# Substitutions in an antibody against an HTH HARE-type domain

The starting design is an antibody Fv modelled against a bacterial HTH HARE-type domain-containing protein, where it sits over a loop and the neighbouring strands.

Target: MDIKEKSIYAVSLLKEAILEVIKQNPEGIINNEIARLLKLESDFEGNQKNYLSWSVVGLLVNEGKVKYKKVGSRKLYFIG

Starting design: VH: QVQLVQSGAEVKKPGASVKVSCKAFGYNFTEGLMHWVRQAPGQGLEWVGWIYLDDGVTNYAQKFQGRVTMTRDTSISTAYMELSRLRSDDTAVYYCARLLLEETYTRIWGQGTMVTVSS VL: DIQMTQSPSSVSASVGDRVTIACRASESNELFTNWYQQRPGKAPQLLIIAADLLQSGVPSRFSGSGSGTDFTLTINSLQPEDFATYYCQQTVSGRWTFGGGTKLEIK

The two are predicted to dock like this:
């Protein structure tokens, strides 16, 4: 598997895991909890928490597989 | 226009089973899940479980595990809750309920179905 | 599962009074803390989500607050139609837990 195929495959596995967690939380889930449940927690410079999981969630939103609603200041994600 | 309509009141003897229906109108039935909640006379609300309407996957409260079965028939937009081995403390109003995401998390409830268990 | 303790179990009040109802959860979960009103013979109606966000059509005399494990519902200037039973609720993984309820009665 070449390096481009490896990156595509790695992202596909993250998408599958994130979709499963979102399905298990049918009334919504925030990105920080997705990261915690999947051990994808990340923090760049102490103020950019969980951008790894958030970026993959964004791919799923763009693909129409995940949708969200704003509740207060937070985005809750759902199966789309 | 969105509405949940439940089956009528039931009177059962201890040891019997009851199956309550909940028919949905005015939205995509298979999207999301249906909750069931009961309320004994003069008592509080008690969650029974949920069913994903798309694939039929269920999640039951521990108290009802082994006695409750939730199903759905997508061809007639109807969800069902069956409770077996009834006893007098199962006397309650049983509600179906559903979250509507497009209407700011509005929760739509059926009108309730009274189930009376008496000898 | 979460455990919810709601107090008081009943309260008597007059029209115009301010009433506060408390709910304590076994875990912090303010984003998924909701309040319901139930009038006699009716299904519950959702009042507040996420501890403090009023649902559309709910009068502004209702307010919610809370953080951590402690949550409150407040009714300012009680009206005759507010005499009902109130429930707090939390959800975890779609599983619902209700408080025991607070019956609000006219004095």
């Amino acid at each position: 598997m070449d390096i481009k195929e490896k990156s595509i495959y790695a992202v596909s596995l993250l998408k599958e895991a994130i979709l499963e967690v979102i399905k298990q939380n049918p009334e919504g889930i925030i990105n920080n909890e997705i990261a915690r449940l999947l051990k994808l927690e990340s923090d760049f410079e102490g103020n950019q928490k969980n951008y790894l999981s958030w970026s993959v969630v964004g791919l799923l939103v763009n693909e129409g597989k995940v949708k969200y609603k704003k509740v207060g200041s937070r985005k809750l994600y759902f199966i789309g | 226009q969105v509405q949940l309509v439940q089956s009528g009141a039931e009177v059962k003897k201890p040891g019997a089973s009851v199956k309550v229906s909940c028919k949905a109108f005015g939205y995509n039935f298979t999207e999301g899940l249906m909750h069931w909640v009961r309320q004994a006379p003069g008592q509080g609300l008690e969650w029974v479980g949920w069913i994903y309407l798309d694939d039929g996957v269920t999640n039951y409260a521990q108290k009802f595990q082994g006695r409750v079965t939730m199903t759905r028939d997508t061809s007639i937009s109807t969800a069902y809750m069956e409770l077996s081995r009834l006893r007098s403390d199962d006397t309650a109003v049983y509600y179906c309920a559903r979250l509507l995401l497009e209407e700011t998390y509005t929760r739509i409830w059926g009108q309730g179905t009274m189930v009376t268990v008496s000898s | 599962d979460i455990q919810m303790t709601q107090s008081p179990s009943s309260v008597s009040a007059s029209v115009g009074d301010r009433v506060t109802i408390a709910c304590r959860a076994s875990e912090s979960n303010e984003l998924f803390t909701n309040w319901y009103q139930q009038r006699p013979g009716k299904a519950p109606q959702l009042l507040i989500i996420a501890a403090d966000l009023l649902q559309s059509g709910v009068p502004s005399r209702f307010s919610g607050s809370g953080s951590g494990t402690d949550f409150t519902l407040t009714i300012n200037s009680l009206q005759p139609e507010d005499f009902a039973t109130y429930y707090c609720q939390q959800t975890v993984s779609g599983r619902w837990t209700f408080g025991g309820g607070t019956k609000l009665e006219i004095k």

Numbering is sequential along each chain. Both antibody chains surround Glu27 in the target loop, heavy-chain carboxylates pair with target Lys23 and Lys67, and hydrophobic side chains cover target Pro26, Val71, Leu76 and Phe78. All structures and binding outcomes here are computed, not measured.

The starting design is the current lead until a mutant improves on it.

## 1. Heavy-chain Leu101

Leu101 rests against target Phe78. Is leucine 101 to isoleucine expected to increase affinity?

Prediction: No; little change is expected, and leucine stays. Isoleucine also meets Phe78, so either isomer seems to suit the ring. Heavy-chain Glu102 gains a salt bridge to target Lys67, and heavy-chain Tyr105 a hydrogen bond to the target Glu27 backbone, without evident benefit.

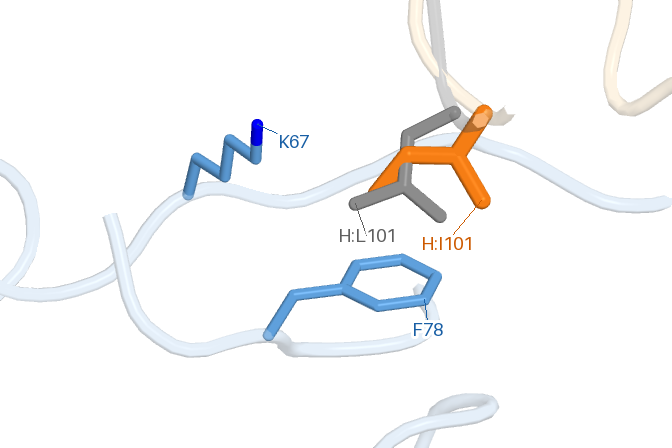
Heavy-chain leucine 101 (gray) to isoleucine (orange), with target Lys67 and Phe78 (blue). In every panel, a dashed line is a polar contact in that particular model; the text follows the consensus of the predictions, so the two can differ.

## 2. Heavy-chain Asp55

Asp55 forms a salt bridge with target Lys23. Would aspartate 55 to tyrosine tighten or loosen the modelled grip?

Prediction: Loosen it, so aspartate stays. The mutant cannot be placed reliably on the target, perhaps because a bulky, neutral ring cannot replace the charge pair.

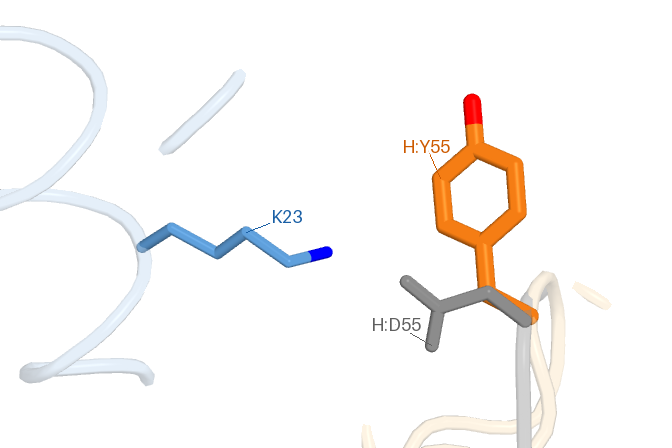
Heavy-chain aspartate 55 to tyrosine, overlaid on the earlier pose, with target Lys23.

## 3. Heavy-chain Tyr52

Tyr52 lies against target Lys23 and Pro26 and hydrogen-bonds to the Lys23 backbone. Is tyrosine 52 to tryptophan predicted to bind better, worse or the same as the current lead?

Prediction: About the same, and tyrosine stays. Tryptophan reproduces these contacts, suggesting that either aromatic hydrogen-bond donor serves.

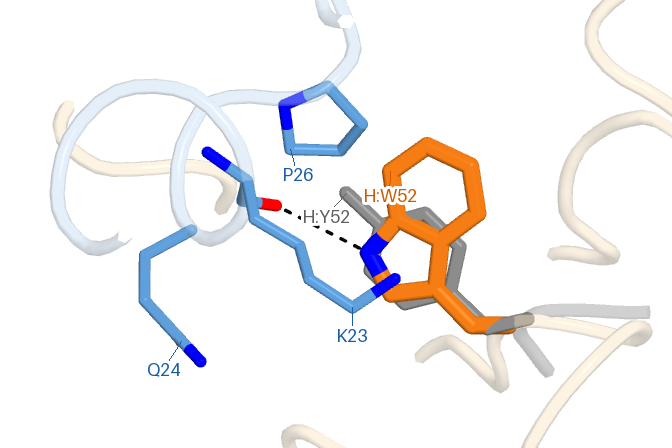
Heavy-chain tyrosine 52 to tryptophan, with target Lys23, Gln24 and Pro26.

## 4. Heavy-chain Glu102

Glu102 only grazes target Lys69. Is glutamate 102 to serine expected to raise affinity?

Prediction: No; similar affinity is expected, and glutamate remains. Serine's contact is equally faint, so the negative charge probably contributes little.

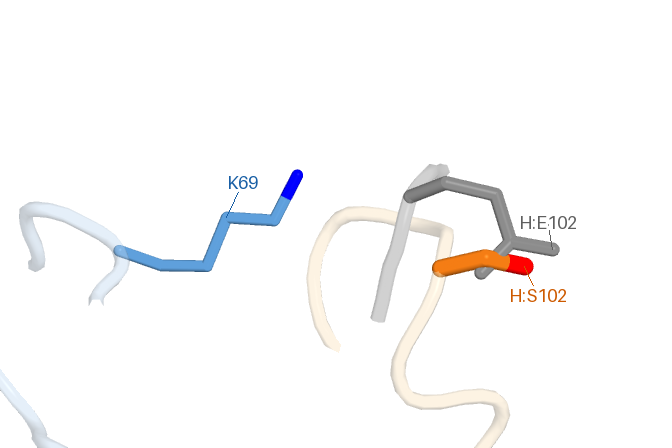
Heavy-chain glutamate 102 to serine, with target Lys69.

## 5. Light-chain Gly94

Gly94 just brushes target Pro26. Would glycine 94 to methionine tighten or loosen the predicted hold?

Prediction: Loosen it, and glycine is kept. No dependable binding arrangement emerges. There may be too little room for a long side chain, or the antibody loop may need glycine's flexibility.

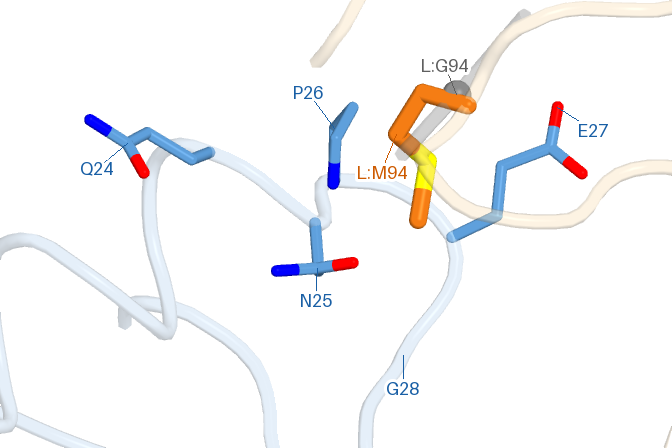
Light-chain glycine 94 to methionine, overlaid on the earlier pose, with target Gln24 through Gly28.

## 6. Light-chain Ser93

Ser93 makes marginal contact with target Gln24 and Asn25. Does serine 93 to tyrosine leave computed binding better, worse or the same?

Prediction: Worse, so serine stays. The mutant's placement is uncertain, and contacts cannot explain the result, though a large ring might crowd the target loop.

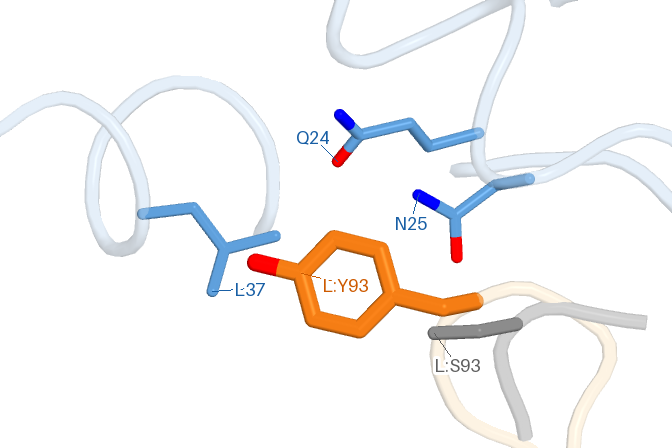
Light-chain serine 93 to tyrosine, with target Gln24, Asn25 and Leu37.

## 7. Heavy-chain Tyr105

Tyr105 leans on target Lys69 and Val71. Is tyrosine 105 to threonine expected to increase affinity?

Prediction: No; no real change is expected, and tyrosine is retained. Threonine scarcely reaches Lys69, but heavy-chain Thr104 now meets target Phe78, which may offset the lost packing.

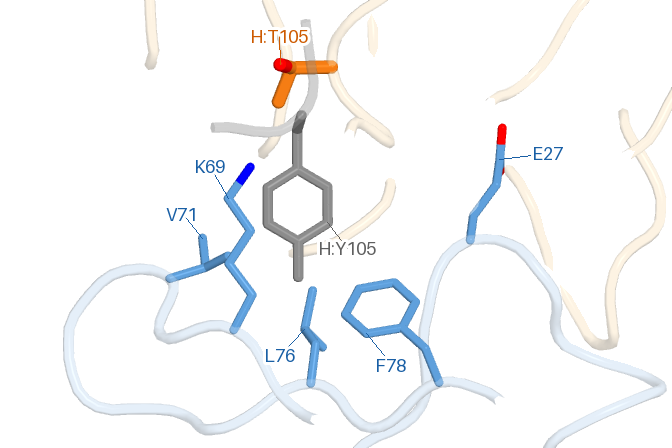
Heavy-chain tyrosine 105 to threonine, with target Glu27, Lys69, Val71 and Phe78.

## 8. Heavy-chain Leu33

Leu33 sits against target Pro26. Would leucine 33 to phenylalanine tighten or loosen the modelled grip?

Prediction: Tighten it, and this mutant becomes the current lead. Phenylalanine keeps Pro26 and also reaches target Lys23 and Ile79. Heavy-chain Tyr52 gains contact with Ile79, and light-chain Phe32 with target Glu27. The broader ring probably fills out a nonpolar patch formed by proline, isoleucine and the lysine's hydrocarbon stem.

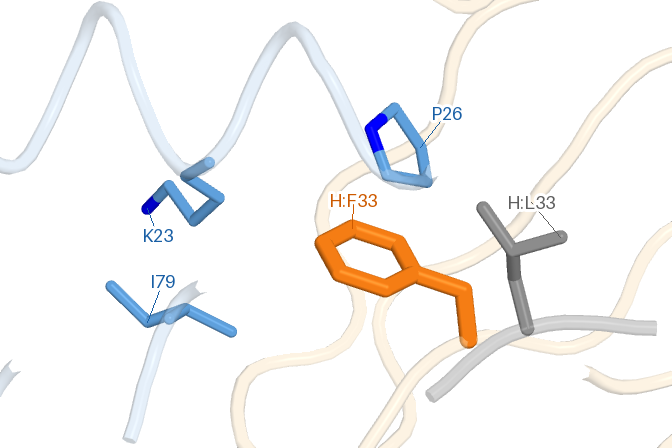
Heavy-chain leucine 33 to phenylalanine, with target Lys23, Pro26 and Ile79.

## 9. Light-chain Trp96

Trp96 presses against target Glu27 and hydrogen-bonds to it. Is tryptophan 96 to arginine predicted to bind better, worse or the same as the current lead?

Prediction: Far worse, so tryptophan stays. Although arginine could in principle pair with glutamate, the mutant finds no convincing position. The indole's shape may be needed, and heavy-chain Arg107 already supplies a countercharge.

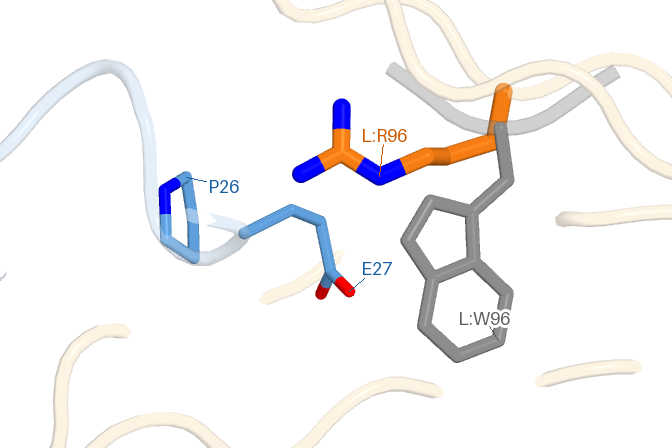
Light-chain tryptophan 96 to arginine, overlaid on the earlier pose, with target Pro26 and Glu27.

## 10. Heavy-chain Glu102

In the current lead, the Glu102 backbone hydrogen-bonds to target Lys69. Is glutamate 102 to tyrosine expected to raise affinity?

Prediction: No; a decrease is expected, and glutamate remains. Tyrosine only skims Lys69, and light-chain Phe32 loses contact with target Glu27. Since serine was tolerated earlier, bulk is a likelier cause than lost charge.

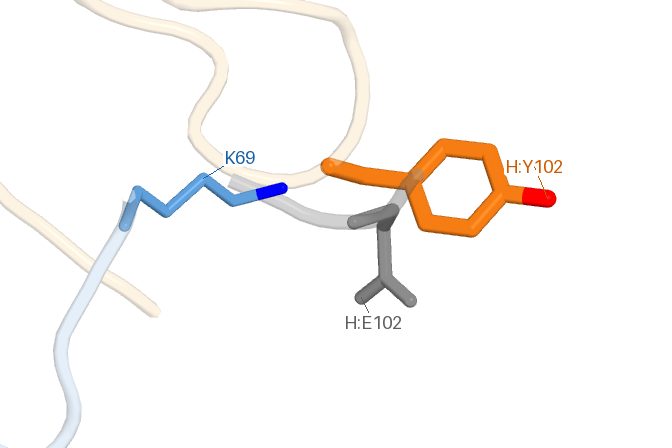
Heavy-chain glutamate 102 to tyrosine, with target Lys69.

## 11. Light-chain Leu31

Leu31 nestles against target Arg74 and Leu76. Would leucine 31 to methionine tighten or loosen the predicted hold?

Prediction: Loosen it, and leucine is kept. Methionine touches the same residues, so the contacts leave the decline unexplained. Its more flexible side chain may cost more to hold still.

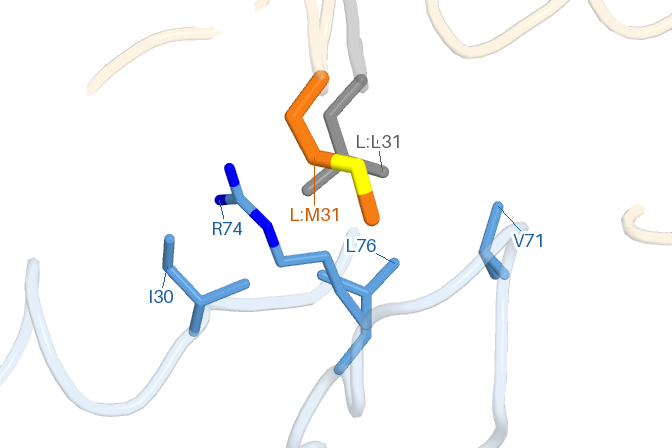
Light-chain leucine 31 to methionine, with target Ile30, Val71, Arg74 and Leu76.

## 12. Heavy-chain His35

His35 hydrogen-bonds to target Glu27. Does histidine 35 to glutamine leave computed binding better, worse or the same?

Prediction: Far better, making this the current lead, with heavy-chain Phe33 carried along. Glutamine keeps the bond to Glu27, while light-chain Trp96 loses its own. These contacts do not account for so large a gain, but the flexible amide may meet the carboxylate at a better angle.

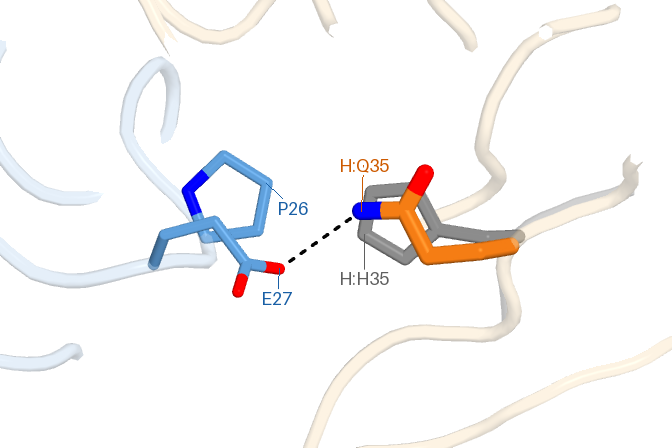
Heavy-chain histidine 35 to glutamine, with target Pro26 and Glu27.

## 13. Light-chain Phe32

Phe32 covers target Gly28 and Leu76. Is phenylalanine 32 to tyrosine expected to increase affinity?

Prediction: No; a large decrease is expected, so phenylalanine stays. Tyrosine contacts target Ile29 instead, and light-chain Ile49 picks up target Val71. The added hydroxyl probably fits poorly in a snug, nonpolar site and displaces the ring.

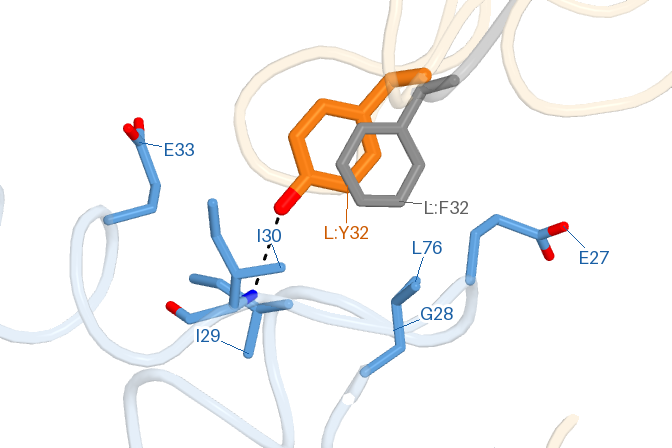
Light-chain phenylalanine 32 to tyrosine, with target Gly28, Ile29 and Leu76.

## 14. Light-chain Leu53

Leu53 touches target Val71. Would leucine 53 to tyrosine tighten or loosen the modelled grip?

Prediction: Loosen it greatly, and leucine remains. Tyrosine reaches target Val71 and Gly72. Light-chain Ile49 also meets Val71, heavy-chain Val57 meets target Lys23, and light-chain Gly94 hydrogen-bonds to target Gln24, backbone to backbone. However, light-chain Leu31 loses target Leu76. The larger ring may shift the antibody into a poorer fit despite the added contacts.

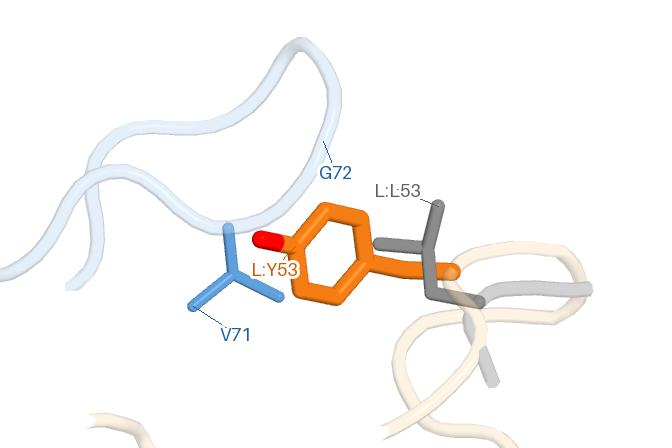
Light-chain leucine 53 to tyrosine, with target Val71 and Gly72.

## 15. Heavy-chain Thr104

Thr104 has no consistent contact with the target. Is threonine 104 to glycine predicted to bind better, worse or the same as the current lead?

Prediction: Better, so glycine joins heavy-chain Phe33 and Gln35 in the current lead. It only brushes target Lys69, and heavy-chain Glu103 loses its backbone hydrogen bond to that lysine. Direct contacts offer no explanation; glycine may let the loop settle with less strain.

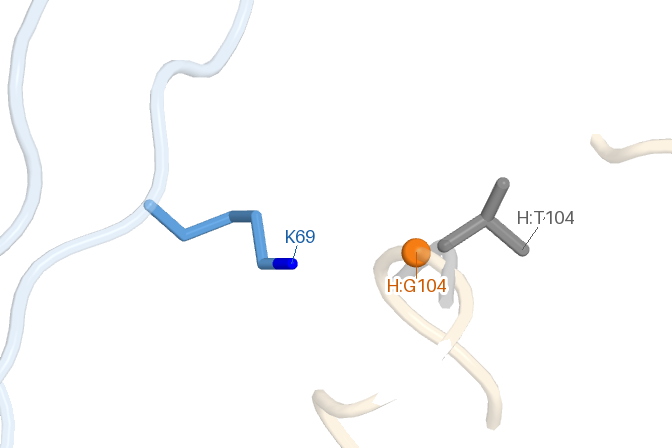
Heavy-chain threonine 104 to glycine, with target Lys69.

## 16. Heavy-chain Trp50

Trp50 lies across target Gln24 and Pro26. Is tryptophan 50 to serine expected to raise affinity?

Prediction: No; a steep drop is expected, and tryptophan stays. Serine makes no lasting contact, heavy-chain Gln35 loses its hydrogen bond to target Glu27, and light-chain Leu31 parts from target Arg74. The indole probably both covers the target loop and supports the polar contacts beside it.

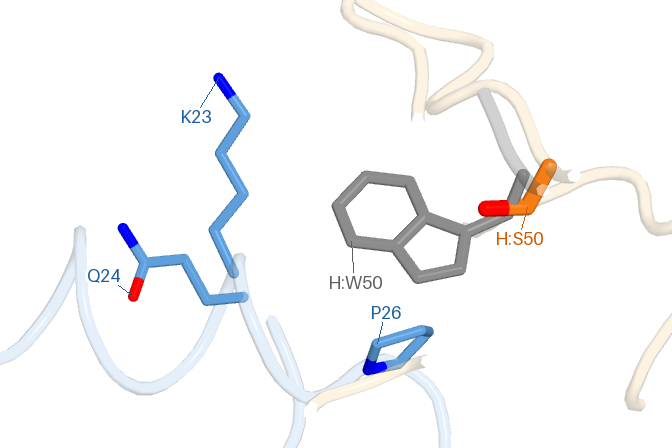
Heavy-chain tryptophan 50 to serine, with target Lys23, Gln24 and Pro26.

## 17. Heavy-chain Tyr105

Tyr105 now rests on target Phe78 and hydrogen-bonds to the side chain and backbone of target Glu27. Would tyrosine 105 to phenylalanine tighten or loosen the predicted hold?

Prediction: Loosen it, so tyrosine is kept. Phenylalanine retains Phe78 but cannot make the hydrogen bonds. Heavy-chain Leu99 loses Phe78 and light-chain Phe32 loses Glu27, though heavy-chain Phe33 regains target Ile79. The hydroxyl seems to matter in this arrangement; threonine was tolerated in the starting design, where Tyr105 lacked these bonds.

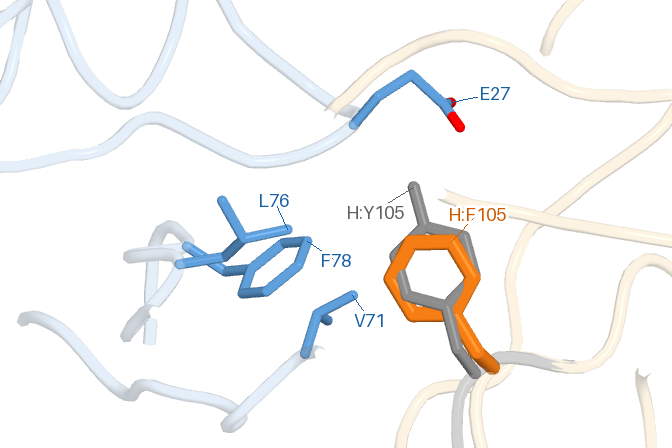
Heavy-chain tyrosine 105 to phenylalanine, with target Glu27 and Phe78.

## The resulting design and the target's preferences

The best design is mutant 15, which combines heavy-chain leucine 33 to phenylalanine, histidine 35 to glutamine and threonine 104 to glycine. It is predicted to bind far better than the starting design, with a confidently modelled interface.

Final design: VH: QVQLVQSGAEVKKPGASVKVSCKAFGYNFTEGFMQWVRQAPGQGLEWVGWIYLDDGVTNYAQKFQGRVTMTRDTSISTAYMELSRLRSDDTAVYYCARLLLEEGYTRIWGQGTMVTVSS VL: DIQMTQSPSSVSASVGDRVTIACRASESNELFTNWYQQRPGKAPQLLIIAADLLQSGVPSRFSGSGSGTDFTLTINSLQPEDFATYYCQQTVSGRWTFGGGTKLEIK

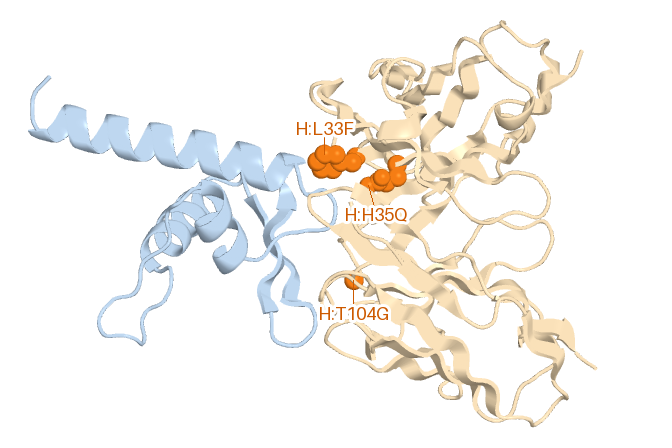
The final complex, with the target pale blue, the antibody pale orange and the side chains that differ from the start as orange spheres.

The predictions favor enclosing target Glu27 with hydrogen-bond donors at heavy-chain Gln35 and Tyr105, a positive charge at heavy-chain Arg107, and packing from light-chain Phe32, Thr91 and Trp96. They favor aromatic rings at heavy-chain 33, 50 and 52 over the patch around target Pro26, with heavy-chain Asp55 countering target Lys23.

On the target's strands, the preferred partners are mainly leucines: heavy-chain 99 and 101 against Phe78, light-chain 31 against Arg74 and Leu76, and light-chain 53 against Val71. Glycine is favored at heavy-chain 104.

The predictions argue against extra bulk at light-chain 53, 93 and 94 or heavy-chain 102, against methionine at light-chain 31, and against giving up heavy-chain Trp50, heavy-chain Asp55 or light-chain Trp96. Even a hydroxyl needs the right setting: it is favored at heavy-chain 105, where it bonds to target Glu27, and best avoided at light-chain 32.